Side-chain edits in a nanobody modelled against a TfoX N-terminal domain-containing protein

The target was a TfoX N-terminal domain-containing protein from Actinomycetes.

Target sequence: MAYDEQLAARVRELVPPGTAETRMFGGLAFMVNTHMALSLSGDGLLVRVDDPEAAAARGAEEMRMGERVMTGFMRVPAAALATDDALAGWVGPAVAEAQATPPKVRKTPKTPRRPKGSDKNG

Starting nanobody (VHH), numbered sequentially along the chain: QVQLQESGGGLVQAGGSLRLSCKASGITVRSYNMTWYRQAPGKERELVALIYRRGITYTVDSVKGRFTISRDNVQNTVYLEMNNLKPEDTAVYYCNAWLSSENVEYWGQGTQVTVSS

Folding the sequences together gives this model.
């Protein structure tokens, strides 16, 4: 129930069309390639990262789910999201990382839409 | 009506440079977010570089410092300048224009980049 609607609108302009949105625990998750790329919670973001140390150097914080550290994600506080450049710097990499992760299992044996060059189902 | 026409791909030796162009017709590139993607054989398509319609750019870490996305609003063209090319940059490169608020997305046909060692 509590996520920053203005931040959500800013994120929406920065993710490709077809990025699904899912309400989760009062927050808003952006789903890319069947995976969460990022979510809004409170006034900040939870973002997918591939290099937690680099993200921490940029102001991201460890994210815990109960007692566990949440692997592959870090929290970005509102202060680090103030400019469009800063927000894009967190959103772009998160979307790219989710796109690089293989999609979850599909029922159909053939892939309906894939660019030619690399798809063995094509 | 809307077309994105990629050009500038080809065969280049490692360490070389290429400049990809994506010329648009039917839309104005200034009004769209523009993305270069690439897809290598056996791999998922990945984002390489993005220029938001407001001019903000992002380049993925794997090509940061080597690739630069830019836009020429007069020529209605988006570029991907690729320097210090490596064999792992071999892929089909796609230009993509999009606006999420309008749920609009257009794709080019792709251009092959092959980097030989």
């Amino acid at each position: 129930m509590a996520y920053d609607e203005q931040l959500a609108a800013r994120v929406r302009e920065l993710v490709p069309p077809g990025t699904a949105e899912t309400r989760m625990f009062g927050g808003l998750a952006f789903m890319v390639n069947t995976h969460m790329a990022l979510s809004l919670s409170g006034d900040g973001l939870l973002v997918r990262v591939d290099d937690p140390e680099a993200a921490a150097a940029r102001g991201a914080e460890e994210m815990r789910m109960g007692e566990r550290v949440m692997t592959g994600f870090m929290r970005v506080p509102a202060a680090a999201l103030a400019t469009d450049d800063a927000l894009a710097g967190w959103v772009g990499p998160a979307v790219a990382e989710a796109q690089a992760t293989p999609p979850k299992v599909r029922k159909t044996p053939k892939t309906p839409r894939r660019p030619k060059g690399s798809d063995k189902n094509g | 009506q809307v077309q994105l026409q990629e050009s500038g791909g080809g065969l280049v030796q490692a360490g070389g440079s290429l400049r990809l162009s994506c010329k648009a017709s039917g839309i104005t590139v200034r009004s769209y977010n523009m993305t270069w993607y690439r897809q290598a054989p056996g791999k998922e398509r990945e984002l390489v570089a993005l220029i938001y319609r407001r001019g903000i750019t992002y380049t993925v870490d794997s090509v940061k410092g080597r690739f630069t996305i830019s836009r020429d609003n007069v020529q209605n063209t988006v570029y991907l300048e690729m320097n210090n090319l490596k064999p792992e940059d071999t892929a089909v490169y796609y230009c993509n224009a999009w606006l999420s608020s309008e749920n609009v997305e257009y794709w080019g046909q792709g251009t092959q980049v092959t980097v030989s060692s």

All structures and outcomes below reflect how a structure prediction model saw the interface, and none was measured in a laboratory.

Design 1. Y58T+W98R ranked far worse than the starting nanobody. In the starting model, Y58 in the binder's CDR2 lay against target G92 and P93, on a helix, while W98 in CDR3 covered target L14, V15, P16 and P17, where another helix runs into a loop. Both surfaces are largely nonpolar. Threonine offers much less area than tyrosine, and arginine puts a charge in place of a broad aromatic ring. The variant could not be placed reliably on the target, and the loss could not be assigned to either edit alone.

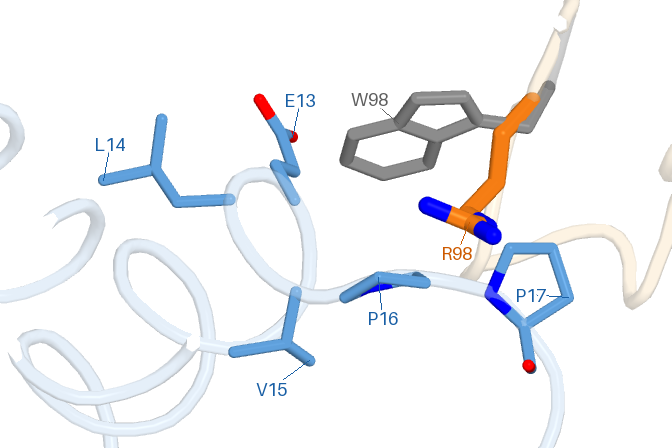
W98R beside target E13 and L14 to P17, with the variant overlaid on the earlier pose; in all close-ups the old side chain is gray, the new one orange and the target's residues blue. These views use one predicted model apiece and draw its polar contacts as dashes; some don't hold up in repeat predictions, and the text doesn't count them.

Design 2. Y52D brought a large predicted loss. Binder Y52, in CDR2, had formed a hydrogen bond to the backbone of target L14 while resting against L14 and A88. Aspartate is probably too short to reach the same backbone group, and it brings a negative charge to a nonpolar spot near the acidic target residue E13. The model found no dependable binding arrangement, and Y52 was retained.

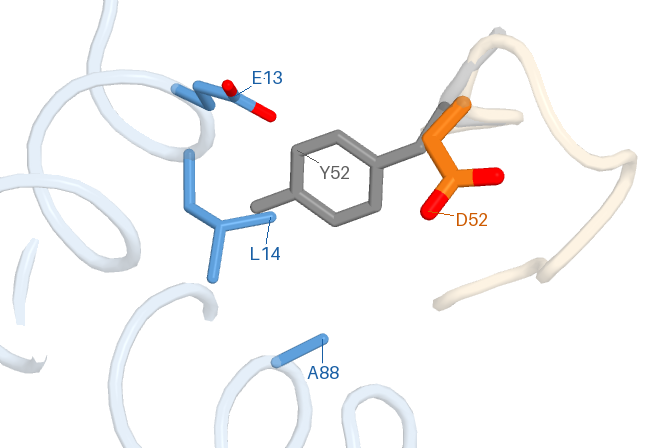
Y52D near target E13, L14 and A88, with the variant overlaid on the earlier pose.

Design 3. Y58D+L99D was predicted to be very harmful. Binder Y58 had covered target G92 and P93, whereas L99 in CDR3 had only grazed target P17. Carboxylates are costly to withdraw from water, and neither glycine nor proline offers a compensating charge. That may explain why the complex became uncertain, although the pair did not reveal which aspartate mattered more.

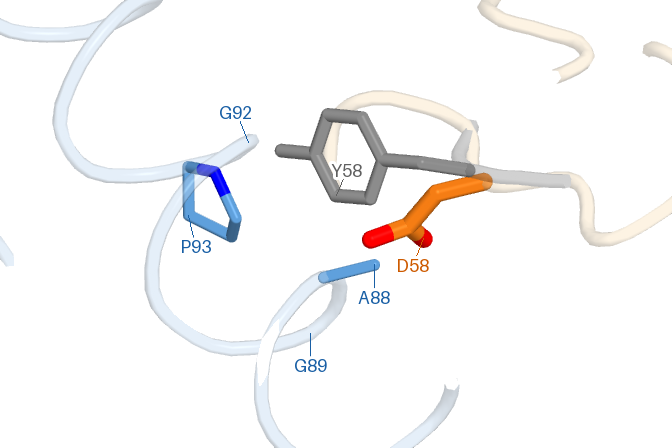
Y58D near target A88, G89, G92 and P93, with the variant overlaid on the earlier pose.

Design 4. With Y52M, predicted affinity fell steeply. Methionine is uncharged and hydrophobic, so in principle it suits target L14 and A88, but it lacks both the flat ring of tyrosine and the hydroxyl available for bonding to the L14 backbone. As with aspartate, no well-defined complex emerged. The added charge was therefore unlikely to be the whole explanation for design 2, and hydrophobicity alone seemed insufficient at this position.

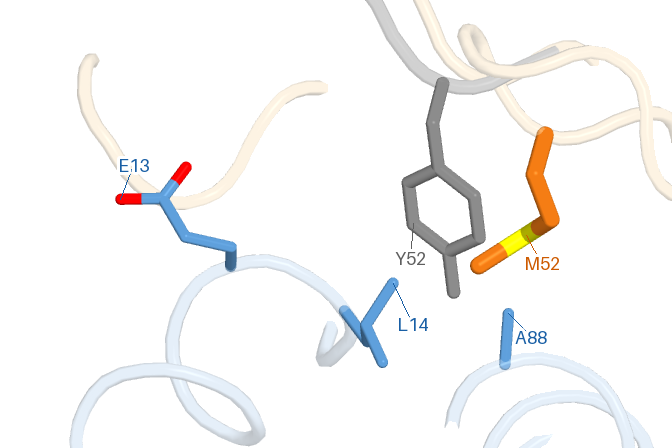
Y52M with target E13, L14 and A88.

Design 5. E105D left the ranking essentially unchanged. Binder E105, in CDR3, had rested against target P17, and the shorter aspartate did the same, although the nanobody settled in a somewhat different position. The edit preserved the charge, and the contact apparently did not depend on the extra methylene group of glutamate. The starting nanobody remained the best design so far.

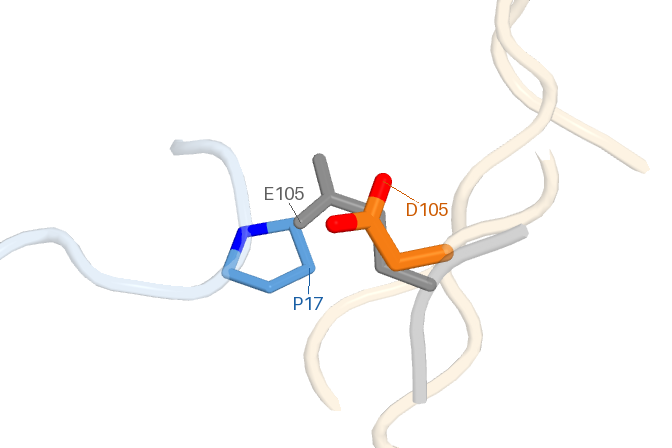
E105D beside target P17.

Design 6. Y58F+W98Y was predicted to weaken binding greatly. Both edits kept an aromatic ring: binder position 58, over target G92 and P93, lost only its hydroxyl, while position 98, over target L14 to P17, exchanged an indole for a smaller phenol. Even so, the model could no longer settle on a pose. At least one of these conservative changes, or their combination, was poorly tolerated.

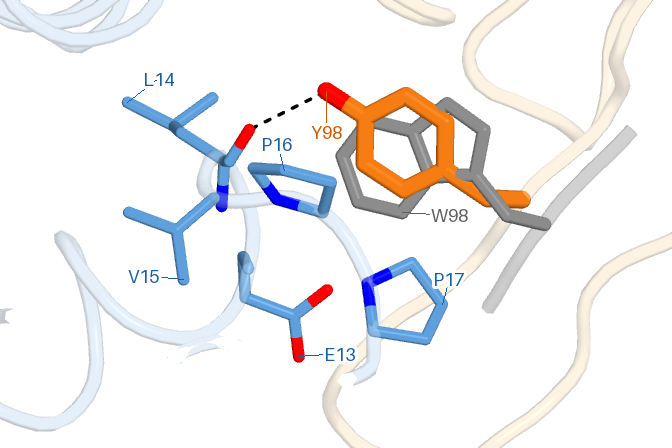
W98Y with target E13, L14, V15, P16 and P17.

Design 7. W98Y on its own also ranked far worse. The contacts of binder W98 with target L14, V15, P16 and P17 again gave way to an uncertain complex, so this edit was sufficient to account for design 6. The fused rings of tryptophan probably span this nonpolar stretch in a way that a single ring cannot. The same requirement would fit the result with arginine in design 1, although that edit was never tested alone.

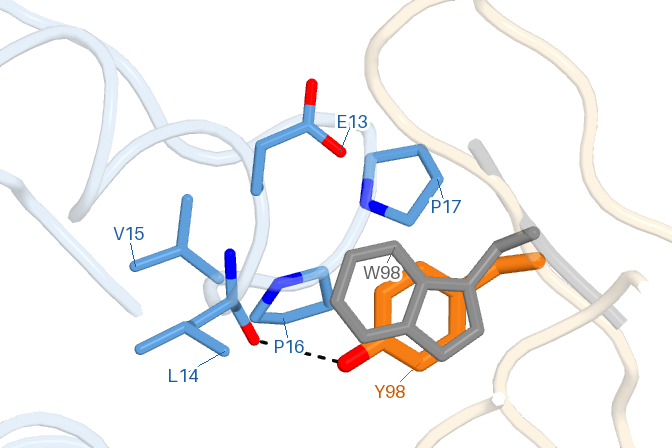
W98Y, made singly, beside target E13 and L14 to P17.

Design 8. L99Q was predicted to be harmless but offered no gain. Binder L99 had made only a glancing contact with target P17, and glutamine kept that contact as the pose shifted. A side chain so marginal to the interface could apparently be either nonpolar or neutral and polar, in contrast to its demanding neighbor W98. The edit was not carried forward.

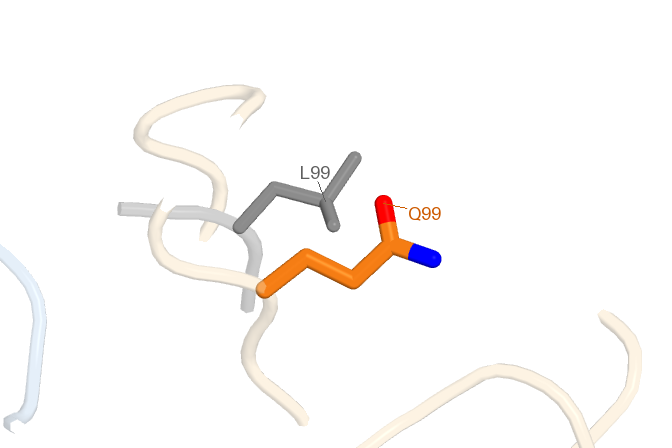
L99Q, with no target residue close enough to be drawn.

Design 9. Y58G ranked about level with the best design so far. Without the ring that had lain on target G92 and P93, binder position 58 only brushed G92, P93 and A96. The nanobody moved, however, bringing its V60 against target A96 and its K64 into a salt bridge with target D50. These new contacts may have offset the missing ring. An aromatic residue was thus not indispensable here, and the losses in designs 1 and 3 could not simply be attributed to its removal. Y58 was kept.

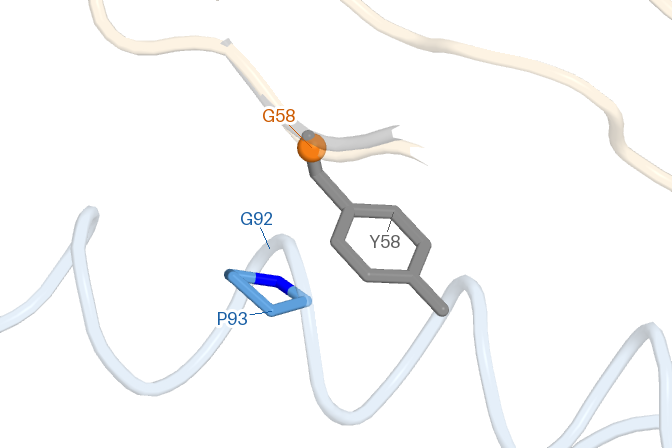
Y58G near target G92 and P93, with the old binder overlaid on the new pose.

Design 10. I56H produced a predicted gain. Binder I56, in CDR2, had sat against target D84, D85 and A88. In the shifted pose, histidine lay slightly farther along that helix, against A88 and G89. Its flat, polar ring may fit the shallow surface left by alanine and glycine while tolerating the nearby aspartates better than isoleucine did. Because the whole binder moved, the benefit need not have been purely local. This became the best design so far, and H56 was carried forward.

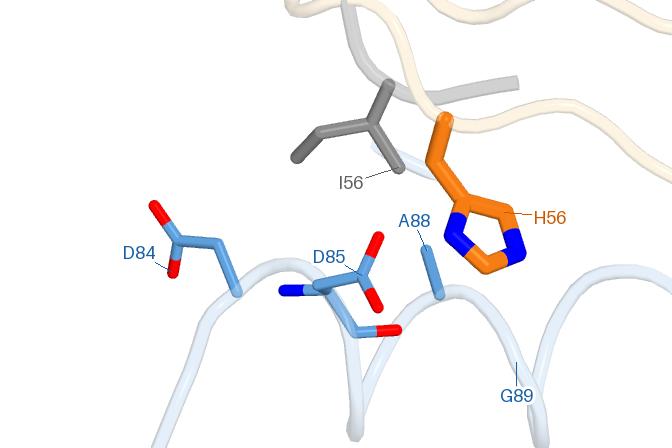
I56H with target D84, D85, A88 and G89.

Design 11. Y52A, made in the H56 background, caused a large predicted loss. Cutting binder Y52 back to a methyl group removed the side chain that had bonded to the backbone of target L14 and bridged L14 and A88. No reliable pose remained. Charged, flexible hydrophobic and small replacements had now all fared badly, suggesting a need for the ring, the hydroxyl or both.

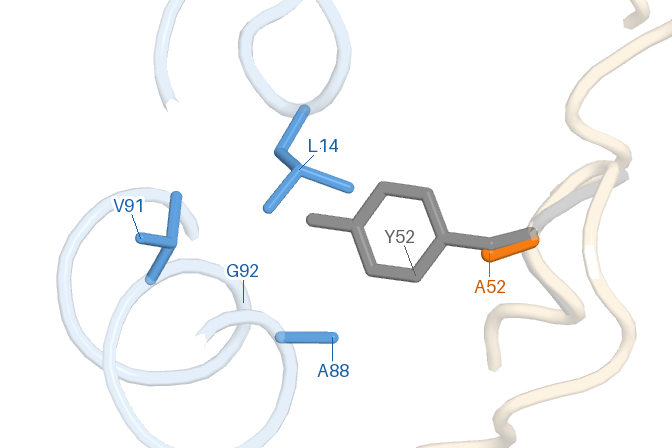
Y52A near target L14, A88, V91 and G92, with the variant overlaid on the earlier pose.

Design 12. N103Q made no appreciable difference to predicted affinity. Binder N103, in CDR3, lay at the fringe of the interface, in light contact with target P17 and G18. Glutamine carries the same amide on a longer arm, but it made the same faint contacts and found no new partner. The edit was not retained.

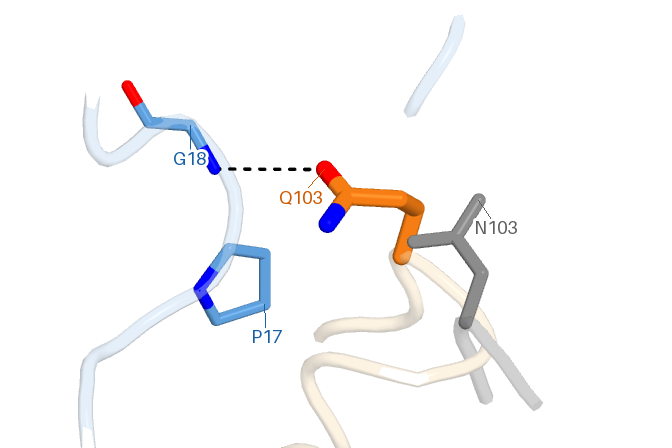
N103Q beside target P17 and G18.

Design 13. Y58F+S101L was predicted to strengthen binding. Since the shift in design 10, binder Y58 had lain against target P93 and A96, and phenylalanine preserved both contacts, consistent with a nonpolar site that had no need of the hydroxyl. In CDR3, S101 had only skimmed target E13, whereas leucine rested against both R12 and E13, plausibly along the hydrocarbon portions of these charged side chains. Elsewhere, binder R54 gained a salt bridge to target E13, and binder S100 gained a hydrogen bond to the backbone of target R12. The new contacts clustered near position 101, but neither edit was tested alone, so the credit belonged to the pair. Both were carried forward with H56.

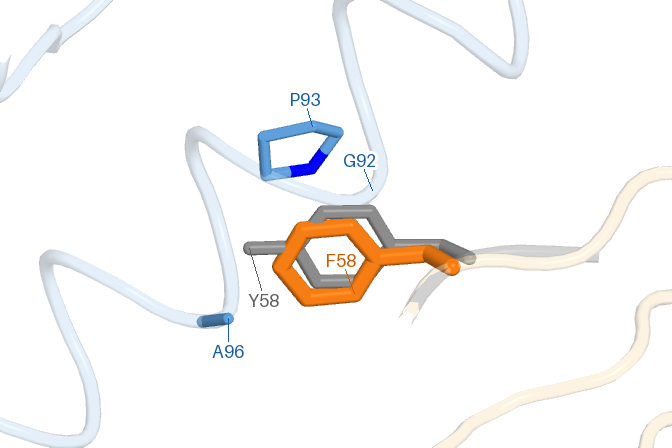
Y58F with target G92, P93 and A96.

Design 14. Y52P+E105K ranked far below the best design so far. Binder Y52 had been bonded to the backbone of target L14 and in contact with L14, A88 and G92, while E105 by then only grazed target P17. Proline cannot reproduce the reach of tyrosine and may also distort CDR2; lysine reversed the charge at a peripheral site. The model gave no trustworthy complex. The earlier results at position 52 made proline the likelier cause, although a contribution from K105 was not excluded.

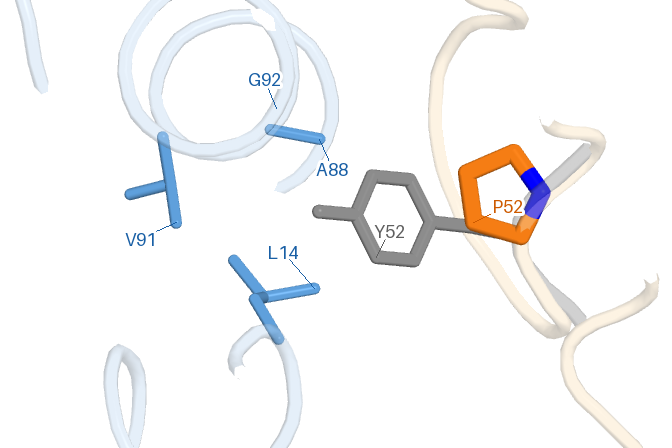
Y52P near target L14, A88, V91 and G92, with the variant overlaid on the earlier pose.

Design 15. With S100Y, predicted affinity rose. Binder S100, in CDR3, had formed hydrogen bonds to the backbone of target R12 and V15. Tyrosine gave these up but reached much farther, lying against target R12, V15, P16, T19 and E21 and forming hydrogen bonds to the T19 backbone and to E21. It thereby extended the interface along the loop and onto the following strand. Binder N33, in CDR1, also gained a hydrogen bond to the backbone of target E13, while binder H56 lost its contact with target G89, and L101 its contact with E13. The broad ring and its polar tip apparently outweighed these losses, and Y100 joined the best design so far.

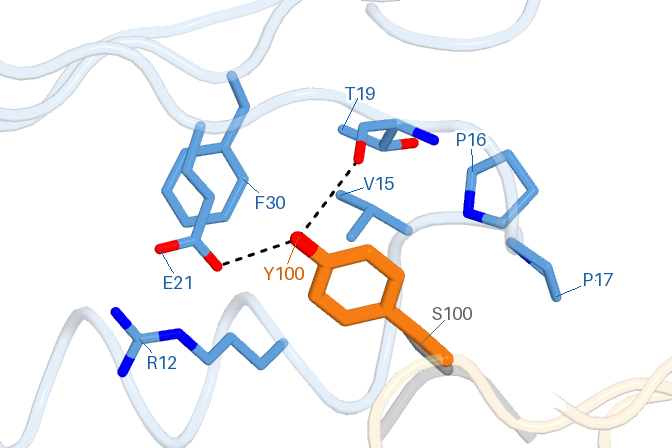
S100Y among target R12, V15, P16, P17, T19, E21 and F30, with the old binder overlaid on the new pose.

Design 16. E105D, now in the Y100 background, was neutral in the ranking. Binder D105 sat more closely against target P17 than E105 had, yet this brought no predicted benefit. As in design 5, either acidic residue served at this edge of the interface, and E105 was kept.

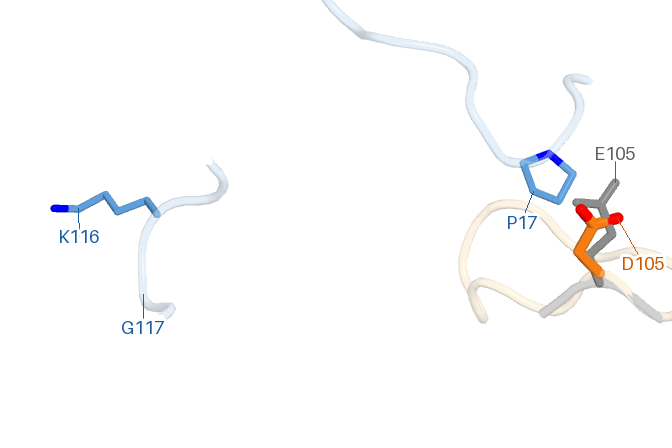
E105D with target P17, K116 and G117.

Design 17. F58L was predicted to be neither helpful nor harmful. Binder F58 had covered target G92, P93 and A96. The smaller leucine kept G92 and P93 but no longer reached A96, which was contacted instead by L47 of the binder's framework. As with glycine in design 9, another residue may have compensated for a smaller side chain at position 58. F58 was retained.

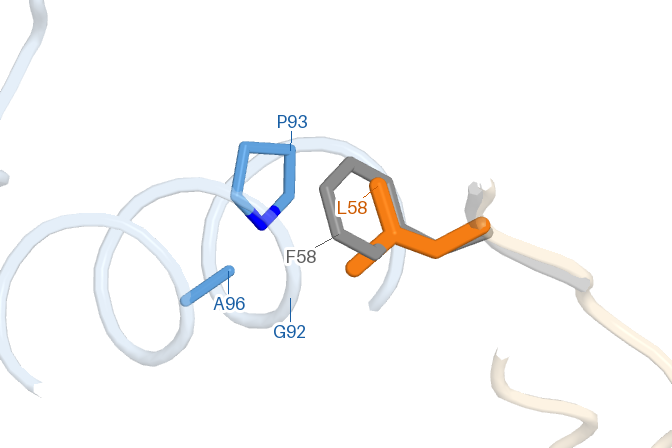
F58L with target G92, P93 and A96.

The best design overall was design 15, which carried I56H+Y58F+S100Y+S101L. It ranked far better than the starting nanobody, and its interface was predicted with confidence.

Final sequence: QVQLQESGGGLVQAGGSLRLSCKASGITVRSYNMTWYRQAPGKERELVALIYRRGHTFTVDSVKGRFTISRDNVQNTVYLEMNNLKPEDTAVYYCNAWLYLENVEYWGQGTQVTVSS

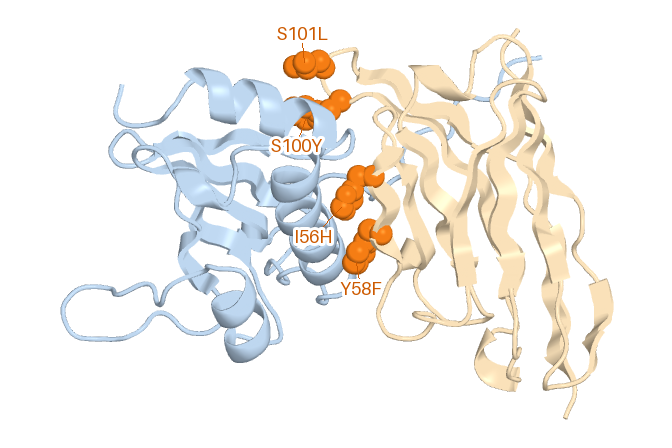
The whole final complex, with the target in pale blue, the binder in pale orange and the side chains that differ from the start as orange spheres.

Against this target, the predictions favored two aromatic anchors on the binder: tyrosine at 52, bridging target L14 and A88 with a hydrogen bond to the L14 backbone, and tryptophan at 98, covering target L14 to P17. They also favored tyrosine at 100, long enough to bond with target T19 and E21, and histidine at 56, which in the final model lay against target D85 and A88 and formed a hydrogen bond to D85. Nonpolar F58, over target G92, P93 and A96, and L101, against target R12, were favored as a pair, with leucine serving about as well at 58.

Polar contacts surrounded this core in the final model. Binder R53 and R54 formed salt bridges with target E13, R54 also paired with target D84, and binder N33 and Y37 formed hydrogen bonds to the target's E13 backbone and Q99, respectively. Binder D61 remained near the like-charged target D50. None of these binder positions was edited, so their importance was untested.

The predictions argued most strongly against replacing binder Y52 or W98, even with methionine at the former or tyrosine at the latter. They also disfavored introducing aspartates at 58 and 99 together. Mild substitutions at the peripheral positions 99, 103 and 105 were tolerated but offered no predicted advantage.